The site on the carrier domain-containing protein of Corallococcus llansteffanensis poses a mixed chemical problem. Greasy and small polar side chains share a helical surface with acidic residues, and a loop runs alongside. A binder has to cover the nonpolar parts while accommodating polar groups that would otherwise face water. The binder here is a 118-residue nanobody (VHH). All structures and binding effects below are computed, and none has been measured.

Target sequence: MMRPELRNTVIDEVMKRVRAGMAAPPDDGAELASLGIDSMDIITILTNLEKRAGLDFDRIVGLTPPKTLEDLLTMVEGACA

Starting nanobody: QVQLVESGGGLVRPGGSLRLSCAASGSIDNIFLMGWYRQAPGKQRELVARIIIPPYIKYADSVKGRFTISRDNAKNAVYLQMNSLKPEDTAVYYCNAYVLLFIFRSYWGQGTQVTVSS

Folding the sequences together gives this model.
Amino acid sequence: MMRPELRNTVIDEVMKRVRAGMAAPPDDGAELASLGIDSMDIITILTNLEKRAGLDFDRIVGLTPPKTLEDLLTMVEGACA
Amino acid sequence: QVQLVESGGGLVRPGGSLRLSCAASGSIDNIFLMGWYRQAPGKQRELVARIIIPPYIKYADSVKGRFTISRDNAKNAVYLQMNSLKPEDTAVYYCNAYVLLFIFRSYWGQGTQVTVSS
């Protein structure tokens, strides 16, 4: 179960990069591409999460890129202590 | 596949400077992060510095203010300027790159020796 503060940090980074006009966080099942989030945005999000939440890039080696917000949350939970 | 080749290591006196270079070749279009680790005899390999793009840079506490990492994305090369070198910096320095294509992968160079001695 993901810690609320980590979830909030992930949502904050995602909301910075969603398409214009979105006022509320998306559902966890939302596809990141449909939100306007591309591969470079995903890299930027993970980079900022290393700074803000201690994300360990070595712990994501071997994983597929996240397709949905839920995938991203799961990946980040696994890569943060 | 990505190949990493380090250069620029050598013997230097305390207080001296060295500049390490790492050139990437092969399937380089998907490299998103490059960096340097080091390993002294009998010690674990440790992060020295790594970079995605400025300002997304991380340094080990022991090298902050003395080492500067930079990246030339056009050449897919990364550099480590090492100033005010100390005997404690003696180690083999390894270049590292992270790639995202179908999965997240990492690659390592063969290492280059840095020796700081009187």

Numbering runs sequentially along each chain rather than following an antibody scheme. At the start, the binder's CDR1 (F32, L33) lies against target I43 and F57, and its CDR2 (R50, I52, Y56) meets target E50 and T47. CDR3 reaches across to the target loop spanning V61 to P66. Every replacement is in the binder, and each variant is built on and compared with the parent, the best design up to that point.

## Variant 1: S106I

The S106I variant is predicted to bind about as tightly as the parent. In CDR3, serine only grazes target V61, whereas isoleucine rests against it. The added nonpolar contact apparently counts for little, and the parent stays.

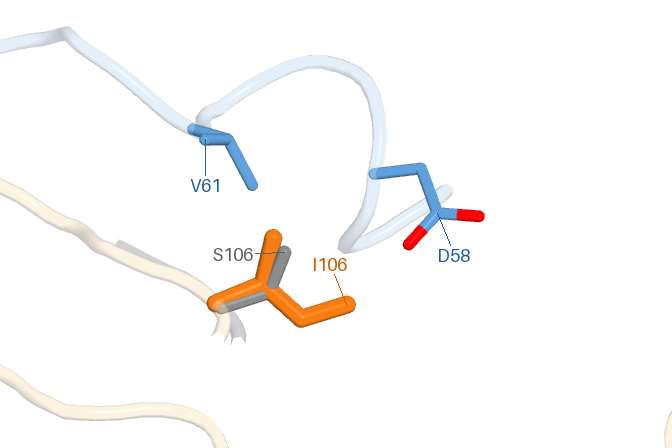
S106I beside target D58 and V61, with the old side chain gray, the new one orange and target residues blue. In every panel, a dashed line is a polar contact in that particular model; the text goes by what most predictions agree on, which may be fewer bonds.

## Variant 2: S106K

The S106K variant engages the target more strongly than the parent in the model. Lysine trades the faint contact with target V61 for a salt bridge to target D58. Its long, positively charged side chain offers the carboxylate a partner that isoleucine cannot, which probably explains the gain. K106 is carried forward.

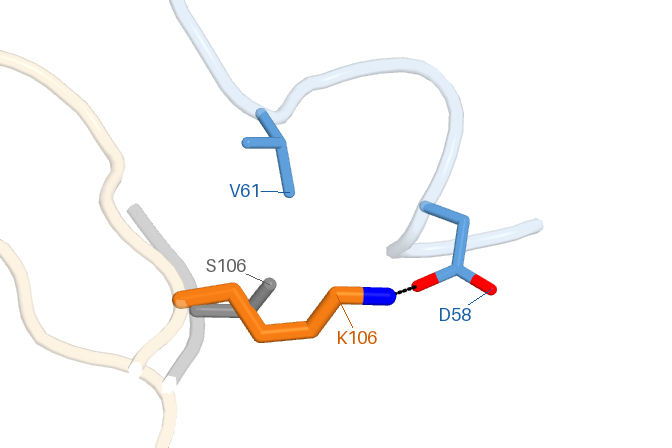
S106K with target D58 and V61.

## Variant 3: K106Y

Introducing K106Y is expected to lower binding sharply. Tyrosine lies against target D58 and V61, but the salt bridge is gone. Elsewhere, binder Y56 gains contact with target T44, and binder L33 loses target F57. An aromatic ring seems a poor substitute for the charge, so K106 stays.

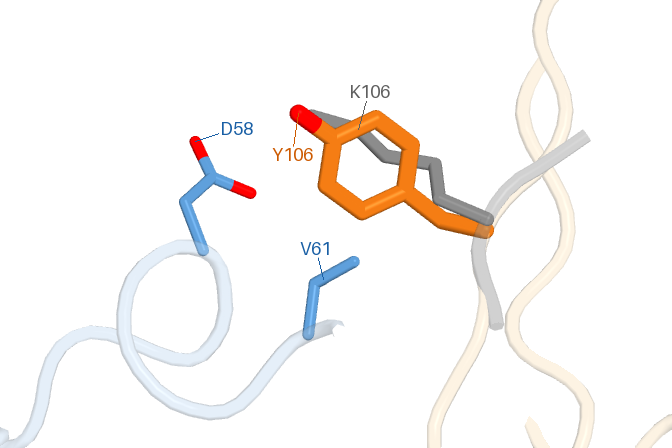
K106Y with target D58 and V61.

## Variant 4: R50I, Y56R, F104T

Computationally, the binder carrying R50I, Y56R and F104T compares very unfavorably with the parent, and no reliable complex emerges. In the parent, binder R50 pairs with target E50, and binder Y56 brushes target T47. CDR3's F104 nestles against target L46, I60 and M75 while its backbone hydrogen-bonds to target G62 and L63. Losing either the charge pair or the large ring could be costly, but the effects cannot be separated. The variant is dropped.

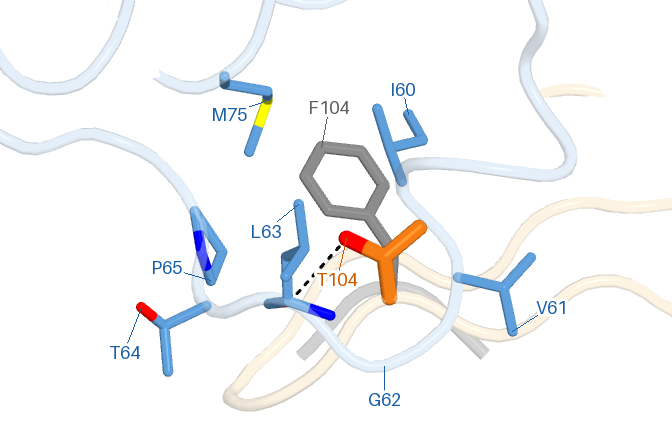
F104T with target I60 through P65 and M75.

## Variant 5: I53V, I103T

With I53V and I103T, predicted binding is tighter than the parent's. The smaller valine in CDR2 still touches target M40, and threonine in CDR3 keeps isoleucine's contacts with target G62, L63 and T64. A hydroxyl may suit that partly polar loop, but the unchanged contacts neither explain the gain nor show which replacement provides it. Both enter the parent.

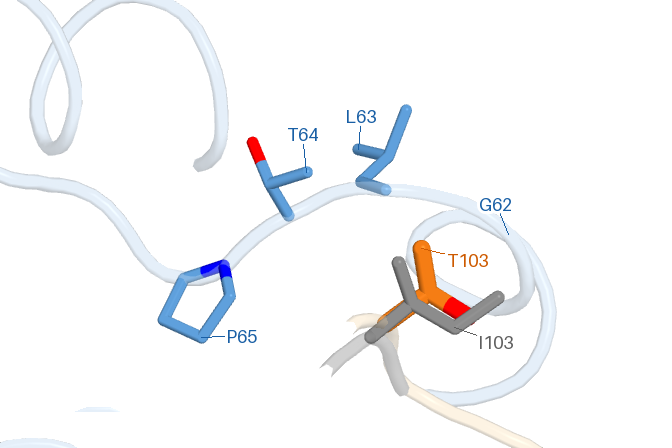
I103T with target G62, L63, T64 and P65.

## Variant 6: Y98V, L100W

The variant with Y98V and L100W is modelled to engage the target far less strongly, with no dependable placement. In the parent's CDR3, Y98 covers target F57 and V61 and hydrogen-bonds to target D58, while L100 sits against target I43 and P65. Valine lacks tyrosine's reach and hydroxyl, and tryptophan may crowd leucine's space. Either could be responsible, and neither is kept.

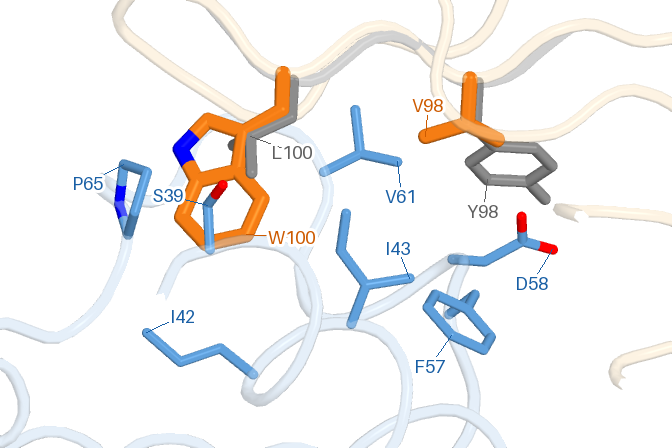
L100W and Y98V with target I43, F57, D58, V61 and P65.

## Variant 7: L100N

Introducing L100N is predicted to weaken binding greatly, leaving the nanobody without a convincing position on the target. Asparagine is close to leucine in size, but brings a polar amide to the spot between target I43 and P65. Those nonpolar side chains probably cannot repay the hydrogen bonds it would lose with water. The parent keeps L100.

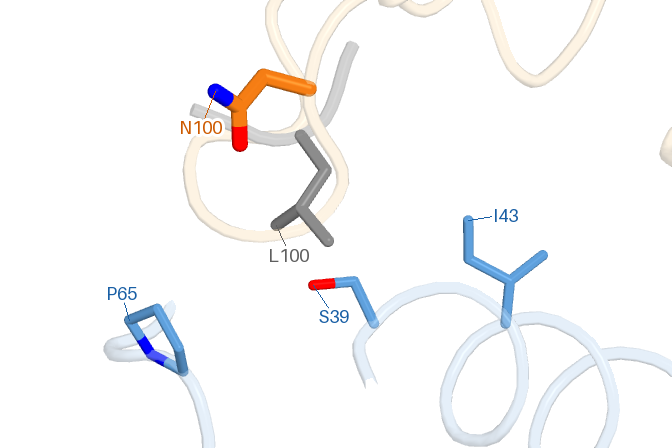
L100N with target S39, I43 and P65.

## Variant 8: F32Y, L101F

In the computation, the binder carrying F32Y and L101F binds unfavorably compared with the parent. Tyrosine in CDR1 retains phenylalanine's contact with target I43. In CDR3, L101 only skims target P65, and F101 finds no consistent partner. These small differences do not clearly account for the loss, and the pair is set aside.

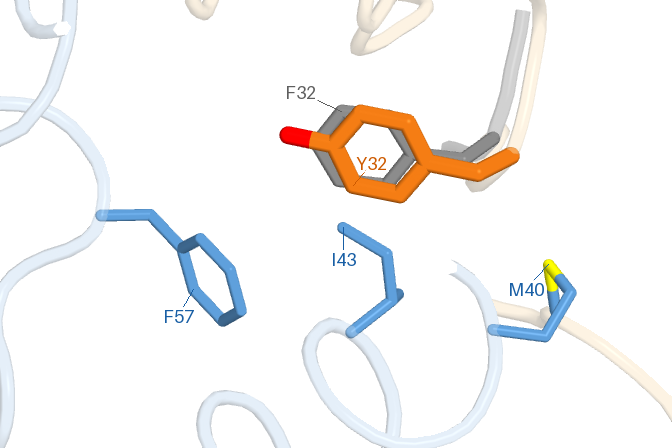
F32Y with target M40, I43 and F57.

## Variant 9: F32V, Y56F, Y98E

The F32V, Y56F and Y98E variant is predicted to be a far looser binder, and its placement is uncertain. It shrinks the side chain covering target I43, removes a hydroxyl from the ring on target T47, and puts an acid where binder Y98 bonded to target D58. Repulsion between the two acids is a plausible cause, though it is not isolated here. The parent is unchanged.

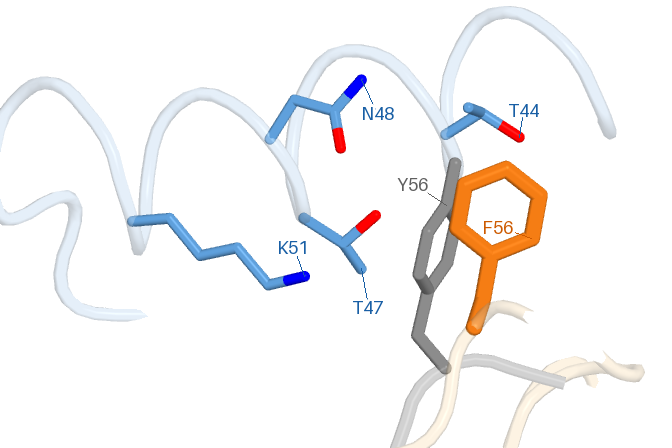
Y56F with target T44, T47, N48 and K51.

## Variant 10: Y98R, T103I, F104M

Carrying Y98R, T103I and F104M, the binder is expected to engage the target much less strongly, and it settles into no trustworthy complex. I103 was compatible with docking in the starting design, so suspicion falls on the two lost rings. Arginine might pair with target D58, and methionine is hydrophobic, but neither reproduces the flat surface of binder Y98 or F104. None of the three is retained.

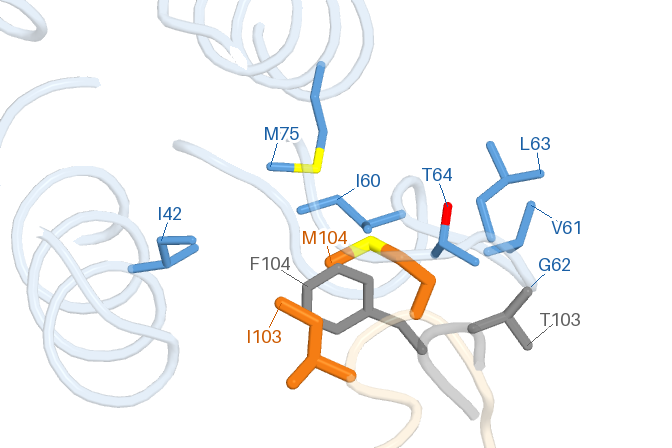
F104M and T103I with target I60 through T64 and M75.

## Variant 11: L100M

Introducing L100M is predicted to raise binding. Methionine preserves leucine's contacts with target I43 and P65 and also reaches target S39, while binder I52 picks up target F57. Unlike asparagine it remains nonpolar, and its flexible, unbranched chain may fit the space better than leucine does. M100 joins the parent.

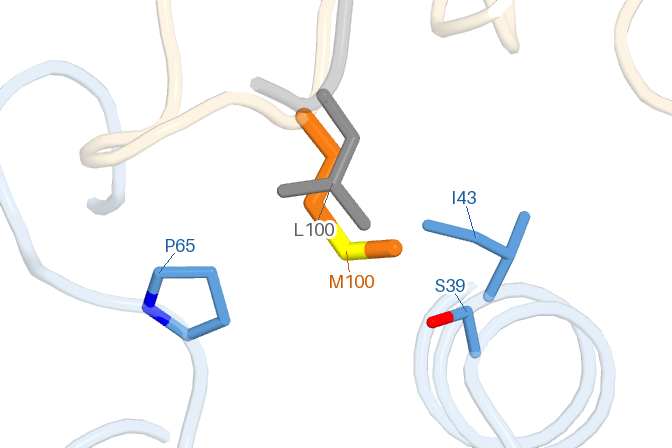
L100M with target S39, I43 and P65.

## Variant 12: L33E, I52M, V53P

Computationally, the binder with L33E, I52M and V53P binds comparably to the parent. E33 leans more fully on target F57, and M52 adds target E50 to its contacts with target T47 and F57. P53 leaves target M40 and just reaches target T47. Binder N30, F32 and Y98 gain contacts, while binder Y56 loses target T47. Gains and losses may cancel, and the parent stands.

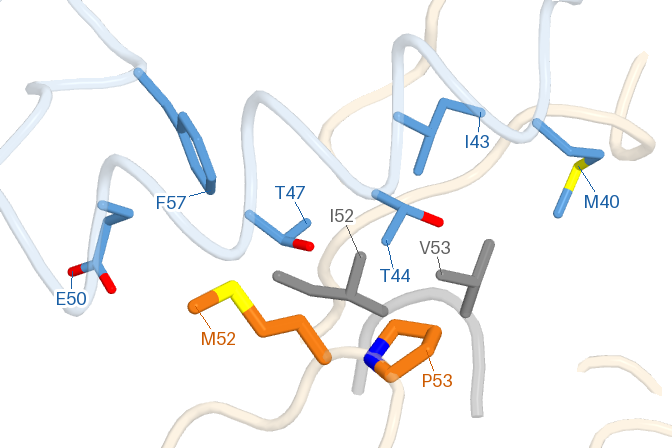
I52M and V53P with target M40, T47, E50 and F57.

## Variant 13: F102Y

The F102Y variant is on par with the parent in predicted binding. In CDR3, phenylalanine makes only glancing contact with target T64 and P65. Tyrosine sits more firmly on target T64, while binder I52 loses target F57. The position seems peripheral enough to accept a hydroxyl without benefit, so F102 stays.

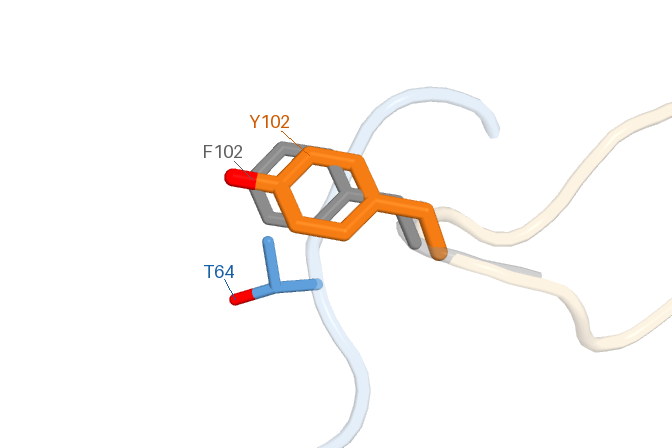
F102Y with target T64.

## Variant 14: F102Q, F104W

The variant with F102Q and F104W engages the target less strongly than the parent in the model. Q102 remains at the fringe of target T64 and P65. W104 keeps the backbone hydrogen bonds and still meets target L46, I60 and P65, but exchanges target T64, P66 and M75 for I42 and I43. Binder K58 also forms a salt bridge with target E50. The bigger ring may fit less well, although glutamine could contribute to the loss. Both are discarded.

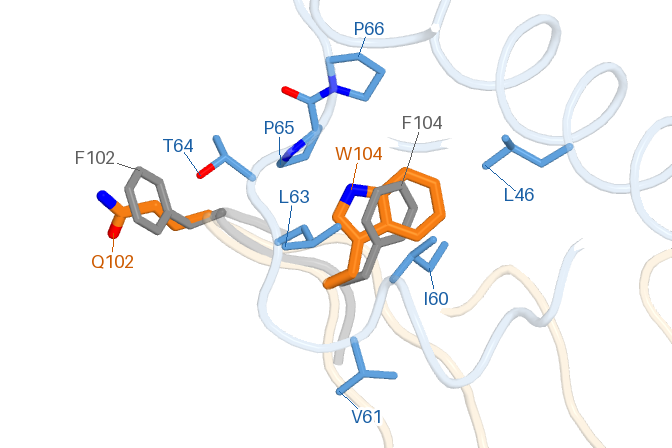
F104W and F102Q with target L46, I60, T64, P65 and P66.

## Variant 15: P54T, Y56F, L101G

Introducing P54T, Y56F and L101G is expected to raise binding. In CDR2, P54 has no lasting target contact, whereas threonine lightly touches target M40, I43, T44 and T47. F56 stays on target T47, and G101 remains marginal at target P65. Removing proline and adding glycine may let the two loops settle better, but no single replacement can take the credit. All three are carried forward.

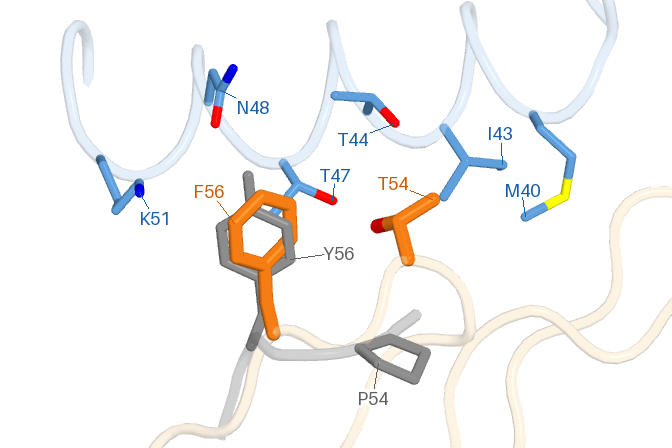
Y56F and P54T with target M40, I43, T44 and T47.

## Variant 16: K106D

Computationally, the binder carrying K106D binds far worse than the parent. Aspartate touches target V61 but places a negative charge close to target D58, and binder F56 loses target T47. Trading attraction for repulsion supports the inference that lysine helps through its charge. K106 remains.

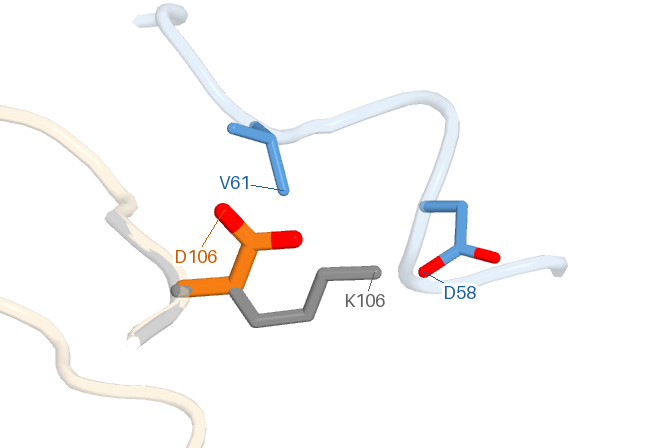
K106D with target D58 and V61.

## Variant 17: F102V

The F102V variant is predicted to hold the target about as well as the parent. Valine, like phenylalanine, scarcely reaches target T64 and P65. As both tyrosine and valine are tolerated, the ring here probably contributes little. The parent is retained.

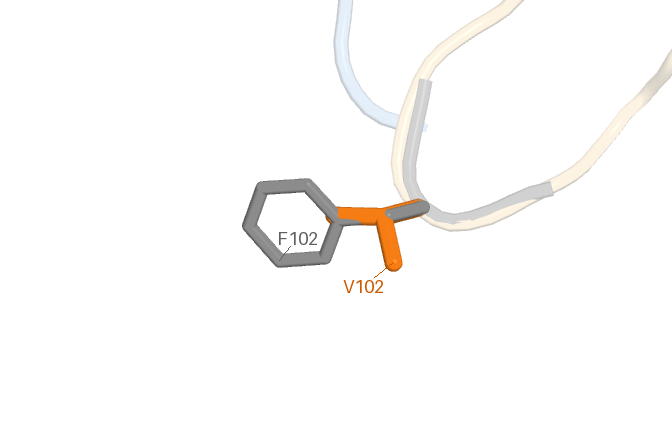
Close-up of F102V, with no target residue near enough to draw.

## Variant 18: Y98T

The Y98T variant is modelled to engage the target far less strongly. Threonine loses tyrosine's contacts with target F57 and V61 and its hydrogen bond to target D58, presumably because it is too short. New contacts from binder K58 to target E50 and from binder K106 to target V61 do not compensate. This single replacement shows how much the modelled interface depends on Y98, which stays.

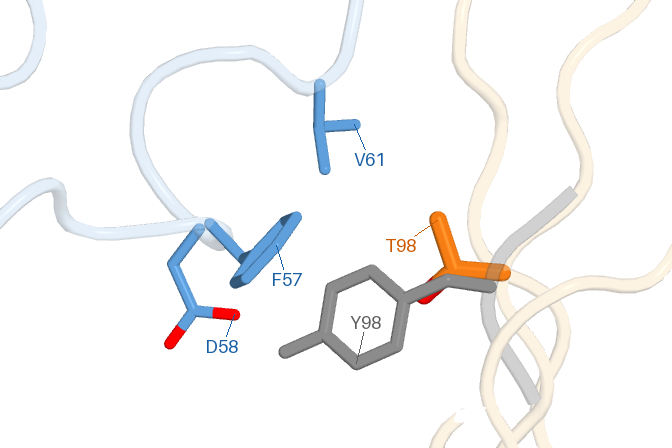
Y98T with target F57, D58 and V61.

## Variant 19: R50S, F102R, F104P

Introducing R50S, F102R and F104P is predicted to lower binding steeply, and the nanobody docks differently. Binder position 50 gives up its salt bridge to target E50 and, as serine, hydrogen-bonds to target S39. Neither R102 nor P104 keeps a stable target contact. Proline lacks both the aromatic ring and a backbone NH, which could undo the grip on the target loop, though the other replacements may share the blame. The variant is dropped.

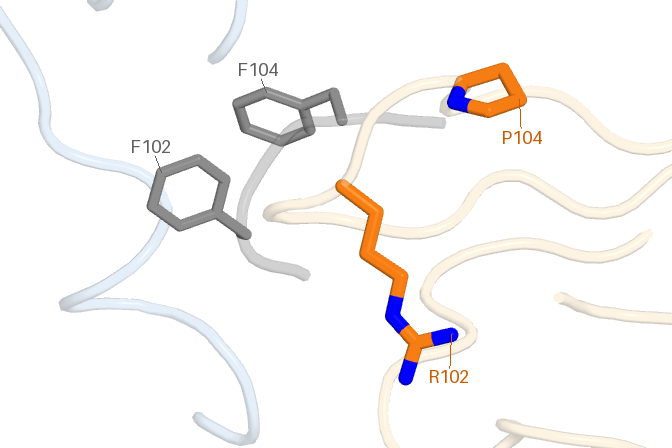
F104P and F102R, with the old binder laid onto the new pose and no target residue near enough to draw.

## The resulting design

The best design is variant 15, which carries I53V, P54T, Y56F, L100M, L101G, I103T and S106K. It is predicted to bind far better than the starting nanobody, and its interface is modelled with confidence.

Final nanobody: QVQLVESGGGLVRPGGSLRLSCAASGSIDNIFLMGWYRQAPGKQRELVARIIVTPFIKYADSVKGRFTISRDNAKNAVYLQMNSLKPEDTAVYYCNAYVMGFTFRKYWGQGTQVTVSS

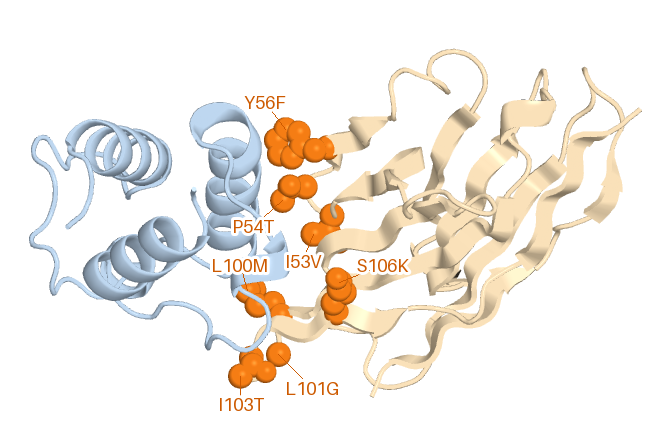
The whole final complex, with the target pale blue, the binder pale orange and side chains that differ from the start as orange spheres.

## What this target wants

The predictions favor an interface carried mainly by CDR3. They call for tyrosine at binder position 98, covering target F57 and V61 and bonding to target D58, and for lysine at binder position 106 to pair with that same acid. At binder position 100 they prefer a flexible nonpolar chain, best met by methionine, against target S39, I43 and P65. They also favor keeping binder F104 against target L46, I60 and M75, with its backbone bonded to target G62 and L63, although this residue is only ever replaced alongside others.

Around that core, the favored design has binder F32 and L33 covering target I43 and F57, and binder R50 paired with target E50. Nonpolar binder residues I52, V53 and F56 lie on target T47 and M40, and binder T103 follows the target loop. These choices are not tested singly. Binder position 102 appears tolerant.

The predictions argue against an acid or tyrosine at binder position 106, a short side chain at 98 and a polar amide at 100. They also discourage adding contacts at the expense of those that hold CDR3 in place.